A nanobody against a Clostridiaceae sensor histidine kinase

The target is a sensor histidine kinase from Clostridiaceae, or possibly one domain of it: MNIWKKRSVIKLDILGEKDEYLSIIKRRSNGLYKLVEVFYDLSKLEANEYKFNMEKIDINKEVREHILLFYNDFENKNINVEINLLNEEVFVEADKTALERVFTNLFQNTIKYSRGEFKISLEKTKHNVKIILINSIDELTEREVENLFDRFYMKDKTRSTSSSELGLTITKLLIEKMNGKIRAEIINGVLIFTIDYPILIV

The starting binder is a nanobody, numbered sequentially along its chain, as is the target: QVQLVESGGGLVQPGGSLRLSCAASRSLSDFLIVGWYRQAPGKERESVASHVSGLRARYADSVKGRFTISRDNAKNTVYLQMNSLKPEDTAVYYCTTFERSERKQSWGQGTQVTVSS

Computed backbone of the complex, before any changes:
Amino acid sequence: MNIWKKRSVIKLDILGEKDEYLSIIKRRSNGLYKLVEVFYDLSKLEANEYKFNMEKIDINKEVREHILLFYNDFENKNINVEINLLNEEVFVEADKTALERVFTNLFQNTIKYSRGEFKISLEKTKHNVKIILINSIDELTEREVENLFDRFYMKDKTRSTSSSELGLTITKLLIEKMNGKIRAEIINGVLIFTIDYPILIV
Amino acid sequence: QVQLVESGGGLVQPGGSLRLSCAASRSLSDFLIVGWYRQAPGKERESVASHVSGLRARYADSVKGRFTISRDNAKNTVYLQMNSLKPEDTAVYYCTTFERSERKQSWGQGTQVTVSS
């Protein structure tokens, strides 16, 4: 249950004829609350005050489960999804909530920007797992890709800010604070996100 | 080093067809992405087509439905079939690859395509 939706609904859900106004106020309040929450989390991450509950996580399972959570969203957008996961458990040390947030932000980016092709794969090296997200796209320059993780950078020149646009900045900070790396590349109209994450040894 | 050699360019009349070939010095399985760019005189280089293994091919809107990218793994060759050619398709066409492991992009020398009466 979303705690901010519950906070905004409790006191205003009294009169039937005001339901339309309450619905509008709730939607706008929820949007503003989300944006404030994103900025607050950014501040905590930059100040090194974000508290991580690090535990042993099967990253292969987590990615699979998160793809399932987004299955209907991908289908509704007619996004063809190719999934290449590992045939084995791969354990990392991570905060589960933080990982879920990372994948949610990346999948929301796919839903917003993909031209209908999305591939997610996991590859294992001796010490790391690579999580590779590939989107067909249009309308991003190499300079725009280089700035995807900048907290003040806007893809759209209209200079609008939304929680989804700041999500990549938070994603980068979360991954880095958990000792991983994330980068973005654009090659021939294809946007590639690569997460390199240490494997929990042995 | 990956070497890419394009061929099949030339002069063709509007409405005609050409097939460009790109022979790679290594197995096509080494590449995450294979594709084609073009550069017309006085214009910036633009992506024409690309293929990521396991996905459907991507095409620029200006060539969609007319161009088809394909592979011959036995010959380590990538193709661009170009049909219903227009004067606007006149450009130098470059084959490109992006290596899976090394994350390195390689380019061919280009082949000229001229669509003219």

All structures and binding outcomes here are computed predictions, with no experimental measurements behind them.

Consider first R58N, in the binder's CDR2. Relative to the starting design, predicted affinity is raised. The arginine lies against target S136 and G189 and hydrogen bonds to the backbone of N188. Asparagine stays against S136 and bonds to target R115, while binder S47 picks up a bond to the N188 backbone. A short, neutral, polar side chain may suit a site so near a target arginine better than a long, positive one. This design becomes the current lead.

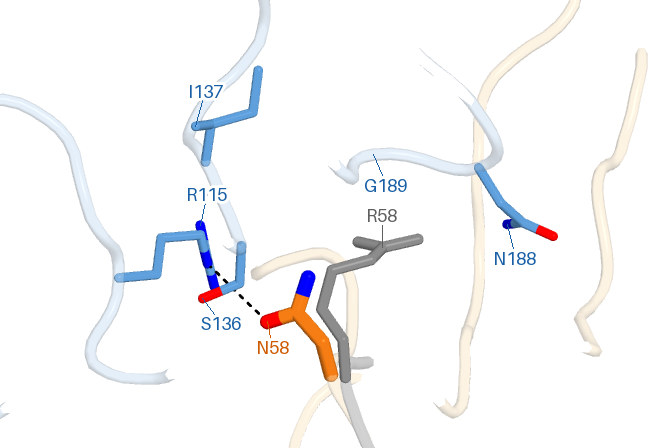
R58N, with the old side chain in gray, the new one in orange and target residues including R115, S136 and N188 in blue. Here and below, any dashes link polar atoms that lie close in one sampled model; some don't hold up in repeat predictions, and the text doesn't count them.

Our model estimates that I33Y, in CDR1, greatly diminishes binding. The isoleucine rests on target I187 and V190, hydrophobic strand residues on either side of the N188 loop. With tyrosine, the binder cannot be placed reliably, perhaps because the ring is too large for the space. The substitution is dropped.

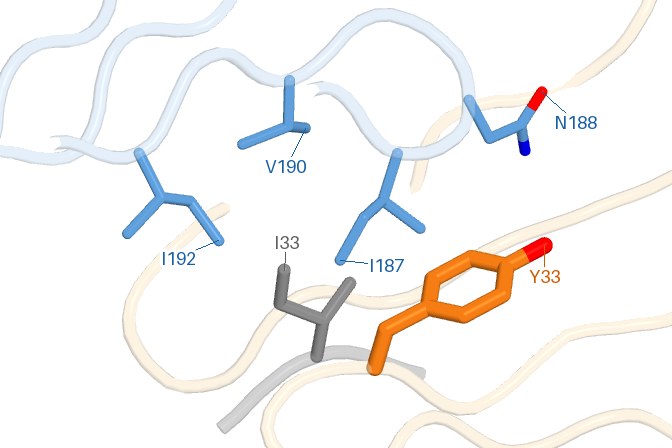
I33Y beside target I187, N188, V190 and I192.

With I33V, affinity will probably increase. Valine, one carbon smaller, keeps the contact with target I187 and gives up V190. Elsewhere, binder F98 and R100 settle against target E185 and E123, and R100 moves away from the like charge of K119, although binder L32 and L55 lose some packing. The smaller branched side chain may let CDR3 seat more comfortably. V33 joins N58 in the current lead.

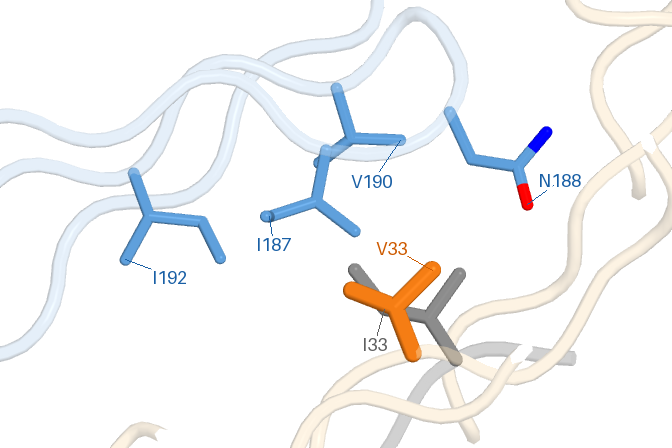
I33V with target I187, N188, V190 and I192.

Consider R100Y, in CDR3. Predicted affinity is about the same as that of the current lead. Arginine forms a salt bridge with target E123, whereas tyrosine lies on I132 and hydrogen bonds to T194. One useful interaction seems to be traded for another, so the bridge looks replaceable. The lead keeps R100.

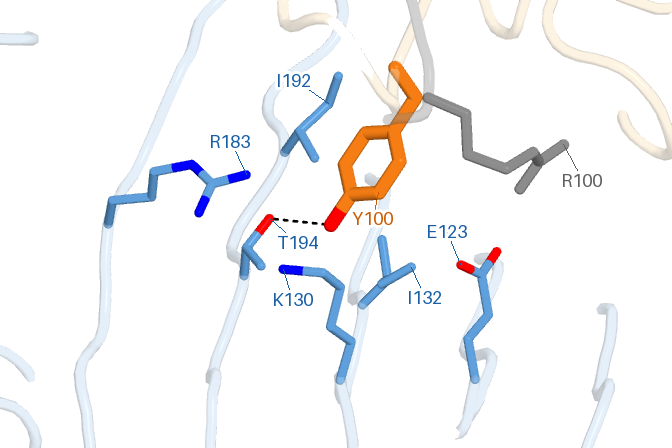
R100Y among target E123, K130, I132 and T194.

The model estimates that V33P sharply weakens binding. Valine's contact with target I187 gives way to a complex with no dependable arrangement. Proline is similar in size, but it lacks a backbone NH and restricts the chain, so it may distort the end of CDR1. V33 stays.

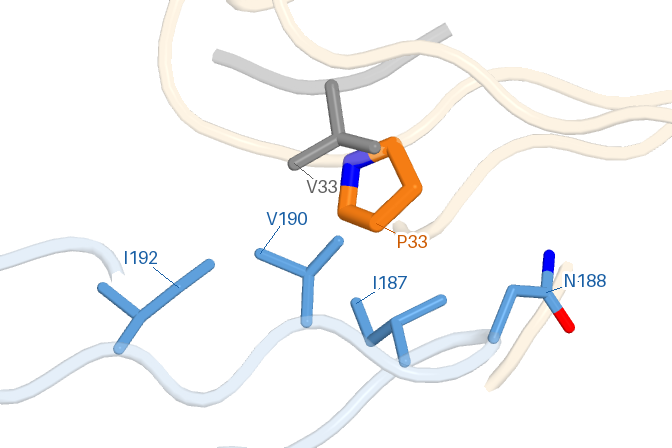
V33P near target I187, N188 and V190.

If V33M, G35Q, G54N and F98R are made together, affinity will probably fall steeply. In the current lead, V33 and F98 share target I187, F98 also covers E185 and I192, and the glycines only graze the target, G35 at N188 and G54 at N80 and E82. No credible complex emerges for the variant. Crowding and a new charge on a hydrophobic patch are both plausible causes, but no single substitution can be blamed. None is kept.

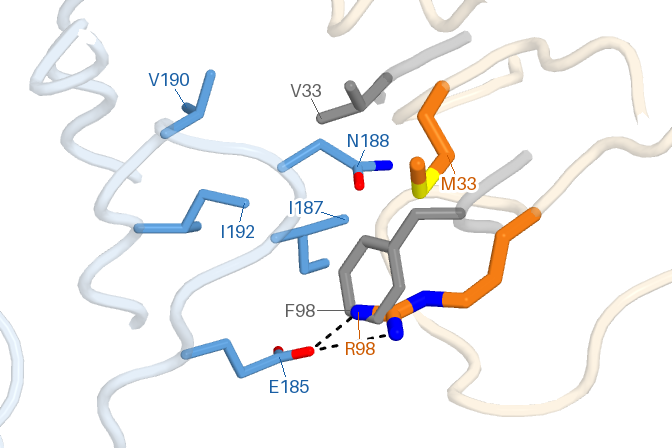
F98R and V33M with target E185, I187, V190 and I192.

Consider L32Q, V33F, R100S and Q105S in combination. Predicted affinity is lowered by a wide margin, and the binder's position becomes uncertain. The set makes L32 polar beside target I134 and I192, removes the salt bridge to E123, and changes V33 and Q105, both of which rest on I187. Phenylalanine at 33 recalls the earlier tyrosine, though this trial cannot separate its effect from the rest. The lead is unchanged.

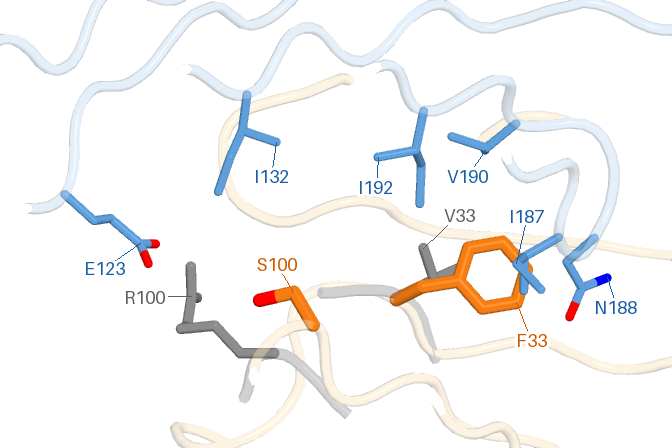
V33F and R100S, superposed on the earlier design's pose, with target E123, I132, I187 and V190.

By the model's estimate, N58T leaves binding essentially unchanged. In the current lead, the asparagine hydrogen bonds to the backbone of target G189, while threonine only brushes E117 and S136. Around target N188, binder Y37 loses its hold as S50 gains a hydrogen bond and T96 moves in. Being small and polar may matter more at 58 than making one particular bond. N58 is retained.

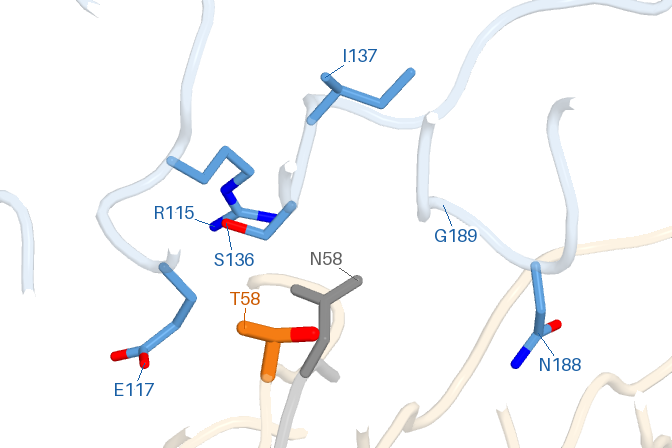
N58T with target R115, E117, S136 and G189.

With F98V, affinity will probably drop sharply. The phenylalanine ring in CDR3 spans target E185, I187 and I192, and with valine the model finds no convincing way to dock the binder. Valine is also hydrophobic, so the likely shortfall is in reach and flat surface area. F98 stays.

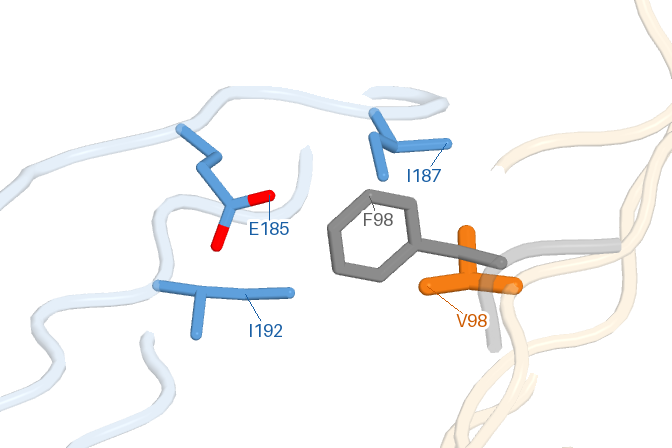
F98V over target E185, I187 and I192.

Consider G54N, N58S, R100M and R103F together. Predicted affinity is much lower than the current lead's, and the binding geometry is unresolved. The set enlarges G54, shortens the side chain that bonds to target G189, and removes the salt bridges from R100 to E123 and from R103 to E185. Relieving R103's possible repulsion from target K130 and R183 apparently does not compensate, but the individual effects are unknown. All four are discarded.

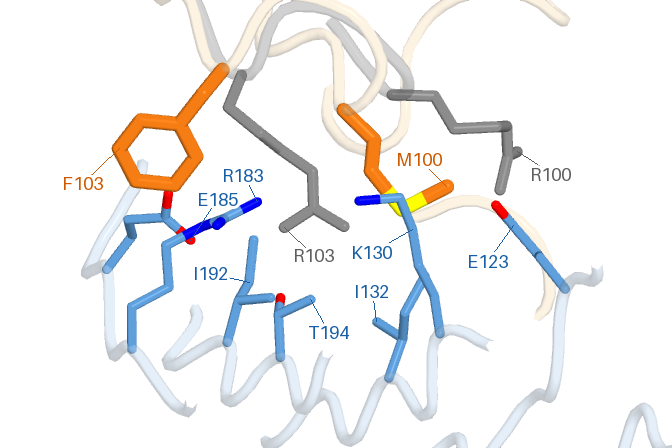
R103F and R100M, overlaid on the earlier design's pose, with target E123, K130, R183 and E185.

The model estimates that G54S, in CDR2, diminishes binding. Glycine scarcely reaches target N80 and E82, whereas serine sits against E82, so the contacts do not explain the loss. The loop may need a backbone conformation that glycine adopts more easily. G54 is kept.

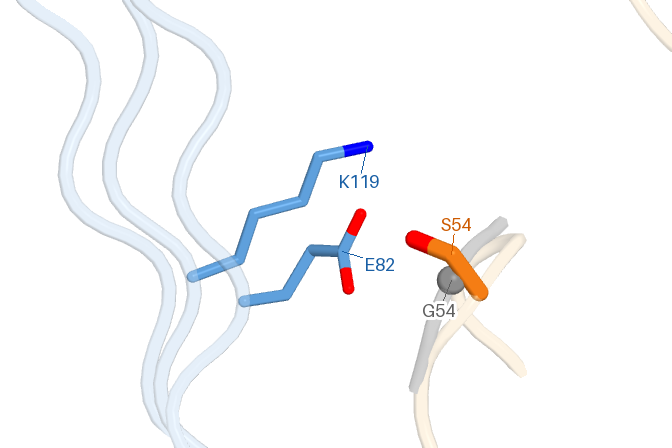
G54S beside target E82 and K119.

If S53R, G54R, Y59W and R100K are combined, affinity will probably decrease greatly. R54 gains a salt bridge to target E82, K100 preserves the one to E123, and W59, like the tyrosine, only skims R115. However, the backbone hydrogen bond from binder position 53 to target K119 disappears, and R53 brings a positive charge close to that lysine. This change and the loss of glycine may outweigh the new bridge, though neither is isolated here. The lead stands.

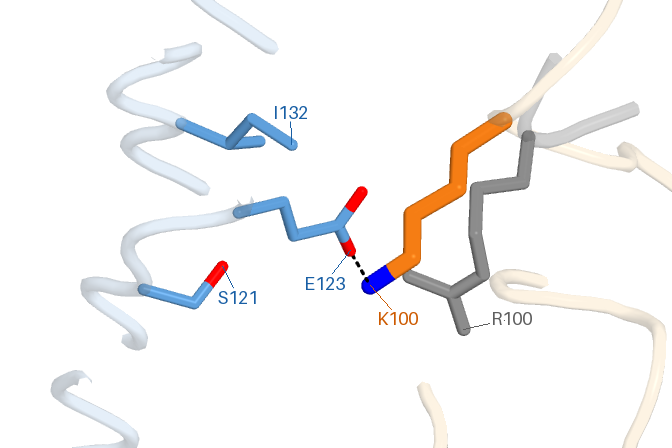
R100K with target S121, E123 and I132.

Consider the set V33A, V34T, S50A and S53T. Predicted affinity is greatly lowered, with no trustworthy structure for the complex. Alanine at 33 offers less surface to target I187, and alanine at 50 removes the hydroxyl from a serine that bonds to the N188 backbone. V34 lies at the edge of N188, and S53 bonds to K119 through its backbone. These modest changes may add up, or one may dominate. None is carried forward.

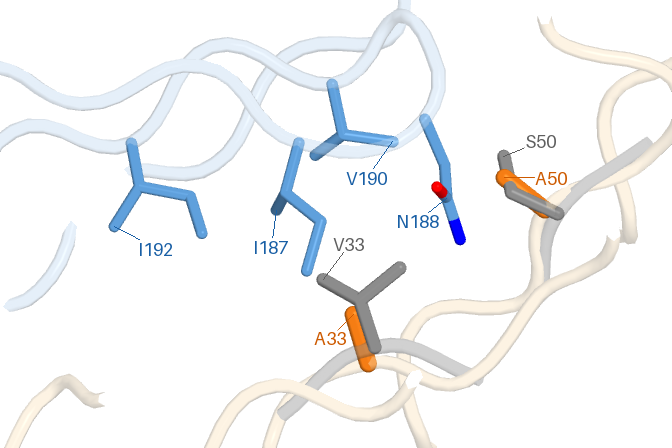
S50A and V33A around target I187, N188 and V190.

The model estimates that S53F, R56D, T96I and F98R together severely weaken binding. In the current lead, R56 forms a salt bridge with target E117, so aspartate would set like charges side by side. The set also removes the F98 ring, adds bulk near target K119 and makes T96 nonpolar beside N188. The variant has no well-defined placement, leaving these as possible causes only. The lead is retained.

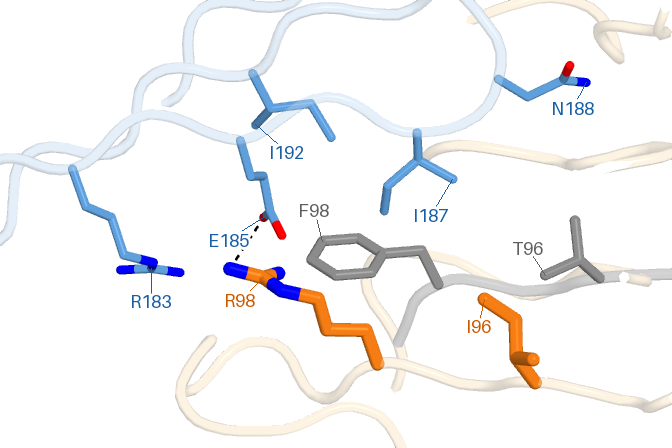
F98R and T96I with target E185, I187, N188 and I192.

With S53P, R56N, R100H and S101D, affinity will probably increase. P53 keeps the backbone hydrogen bond to target K119 and may stiffen CDR2. N56 keeps the backbone bond to E117 and replaces the salt bridge with a hydrogen bond. H100 gives up the bridge to E123, but nestles against K130, I132 and T194 and bonds to T194 and the R183 backbone. Where serine had no lasting contact, D101 forms a salt bridge with target K130, despite the nearby negative charge of E123. Binder L32 also closes onto I134 and I192, while R103 loses its bond to T194. The credit belongs to the group, and all four enter the current lead.

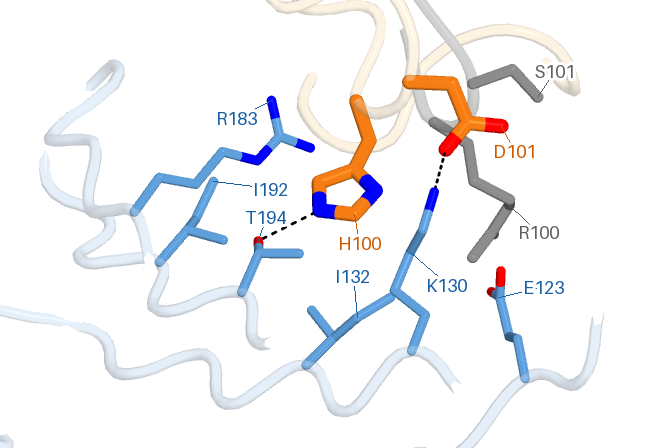
R100H and S101D among target E123, K130, I132, R183 and T194.

Consider S50P, in CDR2. Predicted affinity falls far below that of the current lead. Proline rests against target N188 and V190 but loses serine's hydrogen bond to the N188 backbone. The backbone bonds from binder W36 and A49 to N188 also vanish, as does the bond from N58 to G189. Added packing seems a poor exchange for this polar network, and S50 stays.

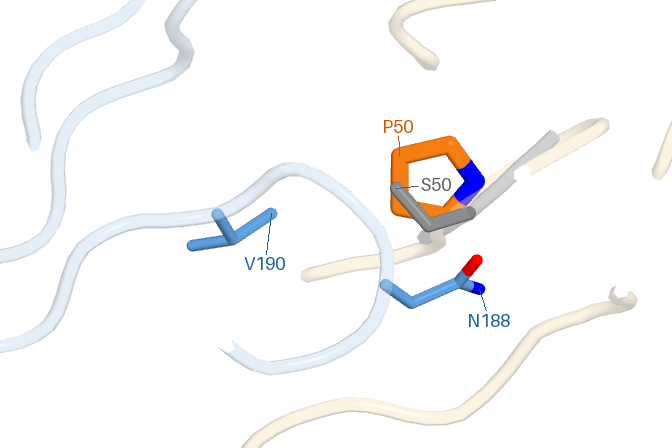
S50P with target N188 and V190.

The model estimates that G35T, in CDR1, greatly diminishes binding. Glycine makes only slight contact with target N188, yet with threonine the binder has no reliable position on the target. Glycine's contribution may be the room it leaves for N188, which a branched side chain would fill. G35 is kept.

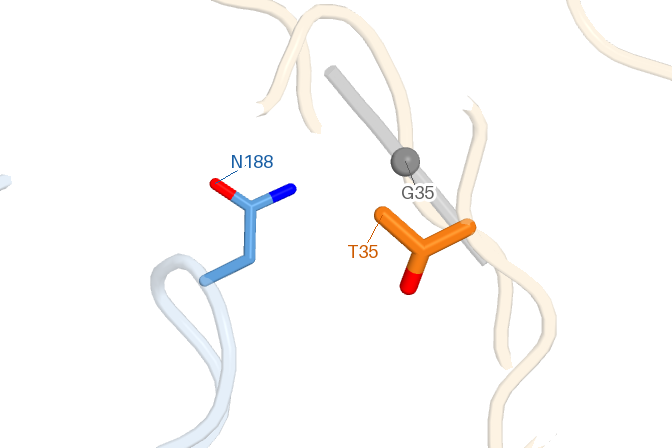
G35T next to target N188.

The best design overall carries I33V, S53P, R56N, R58N, R100H and S101D. It is predicted to bind far better than the starting nanobody, and its interface is modelled with confidence: QVQLVESGGGLVQPGGSLRLSCAASRSLSDFLVVGWYRQAPGKERESVASHVPGLNANYADSVKGRFTISRDNAKNTVYLQMNSLKPEDTAVYYCTTFEHDERKQSWGQGTQVTVSS

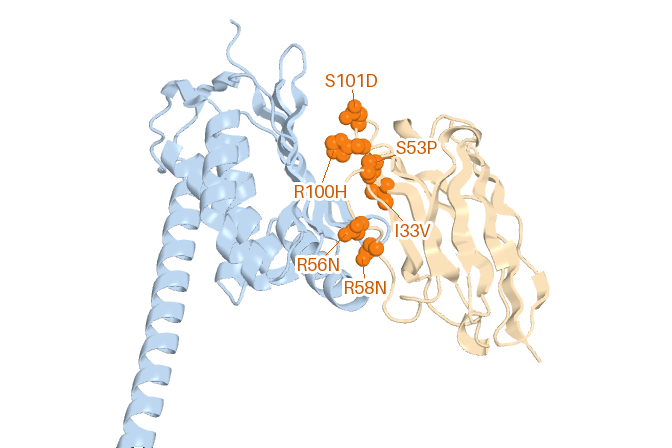
The whole final complex, with the target in pale blue, the binder in pale orange and side chains that differ from the start as orange spheres.

The predictions favor a binder that surrounds target N188 with hydrogen bonds, here from W36, Y37, S47, A49 and S50, and leaves room at G35. The neighboring hydrophobic surface of target I134, I187, V190 and I192 is best served by a small branched residue at binder position 33 and a broad ring at 98, supported by L32 and V52.

At the edges, the predictions favor backbone bonds from binder positions 53 and 56 to target K119 and E117, glycine at 54, and a small polar side chain at 58. The best design pairs binder D61, D101 and R103 with target R115, K130 and E185, respectively, and lays H100 against I132 and T194, although none of these is shown to help on its own. The changes to avoid are a bulky ring at 33, proline at 33 or 50, a smaller side chain at 98, and replacement of either G35 or G54.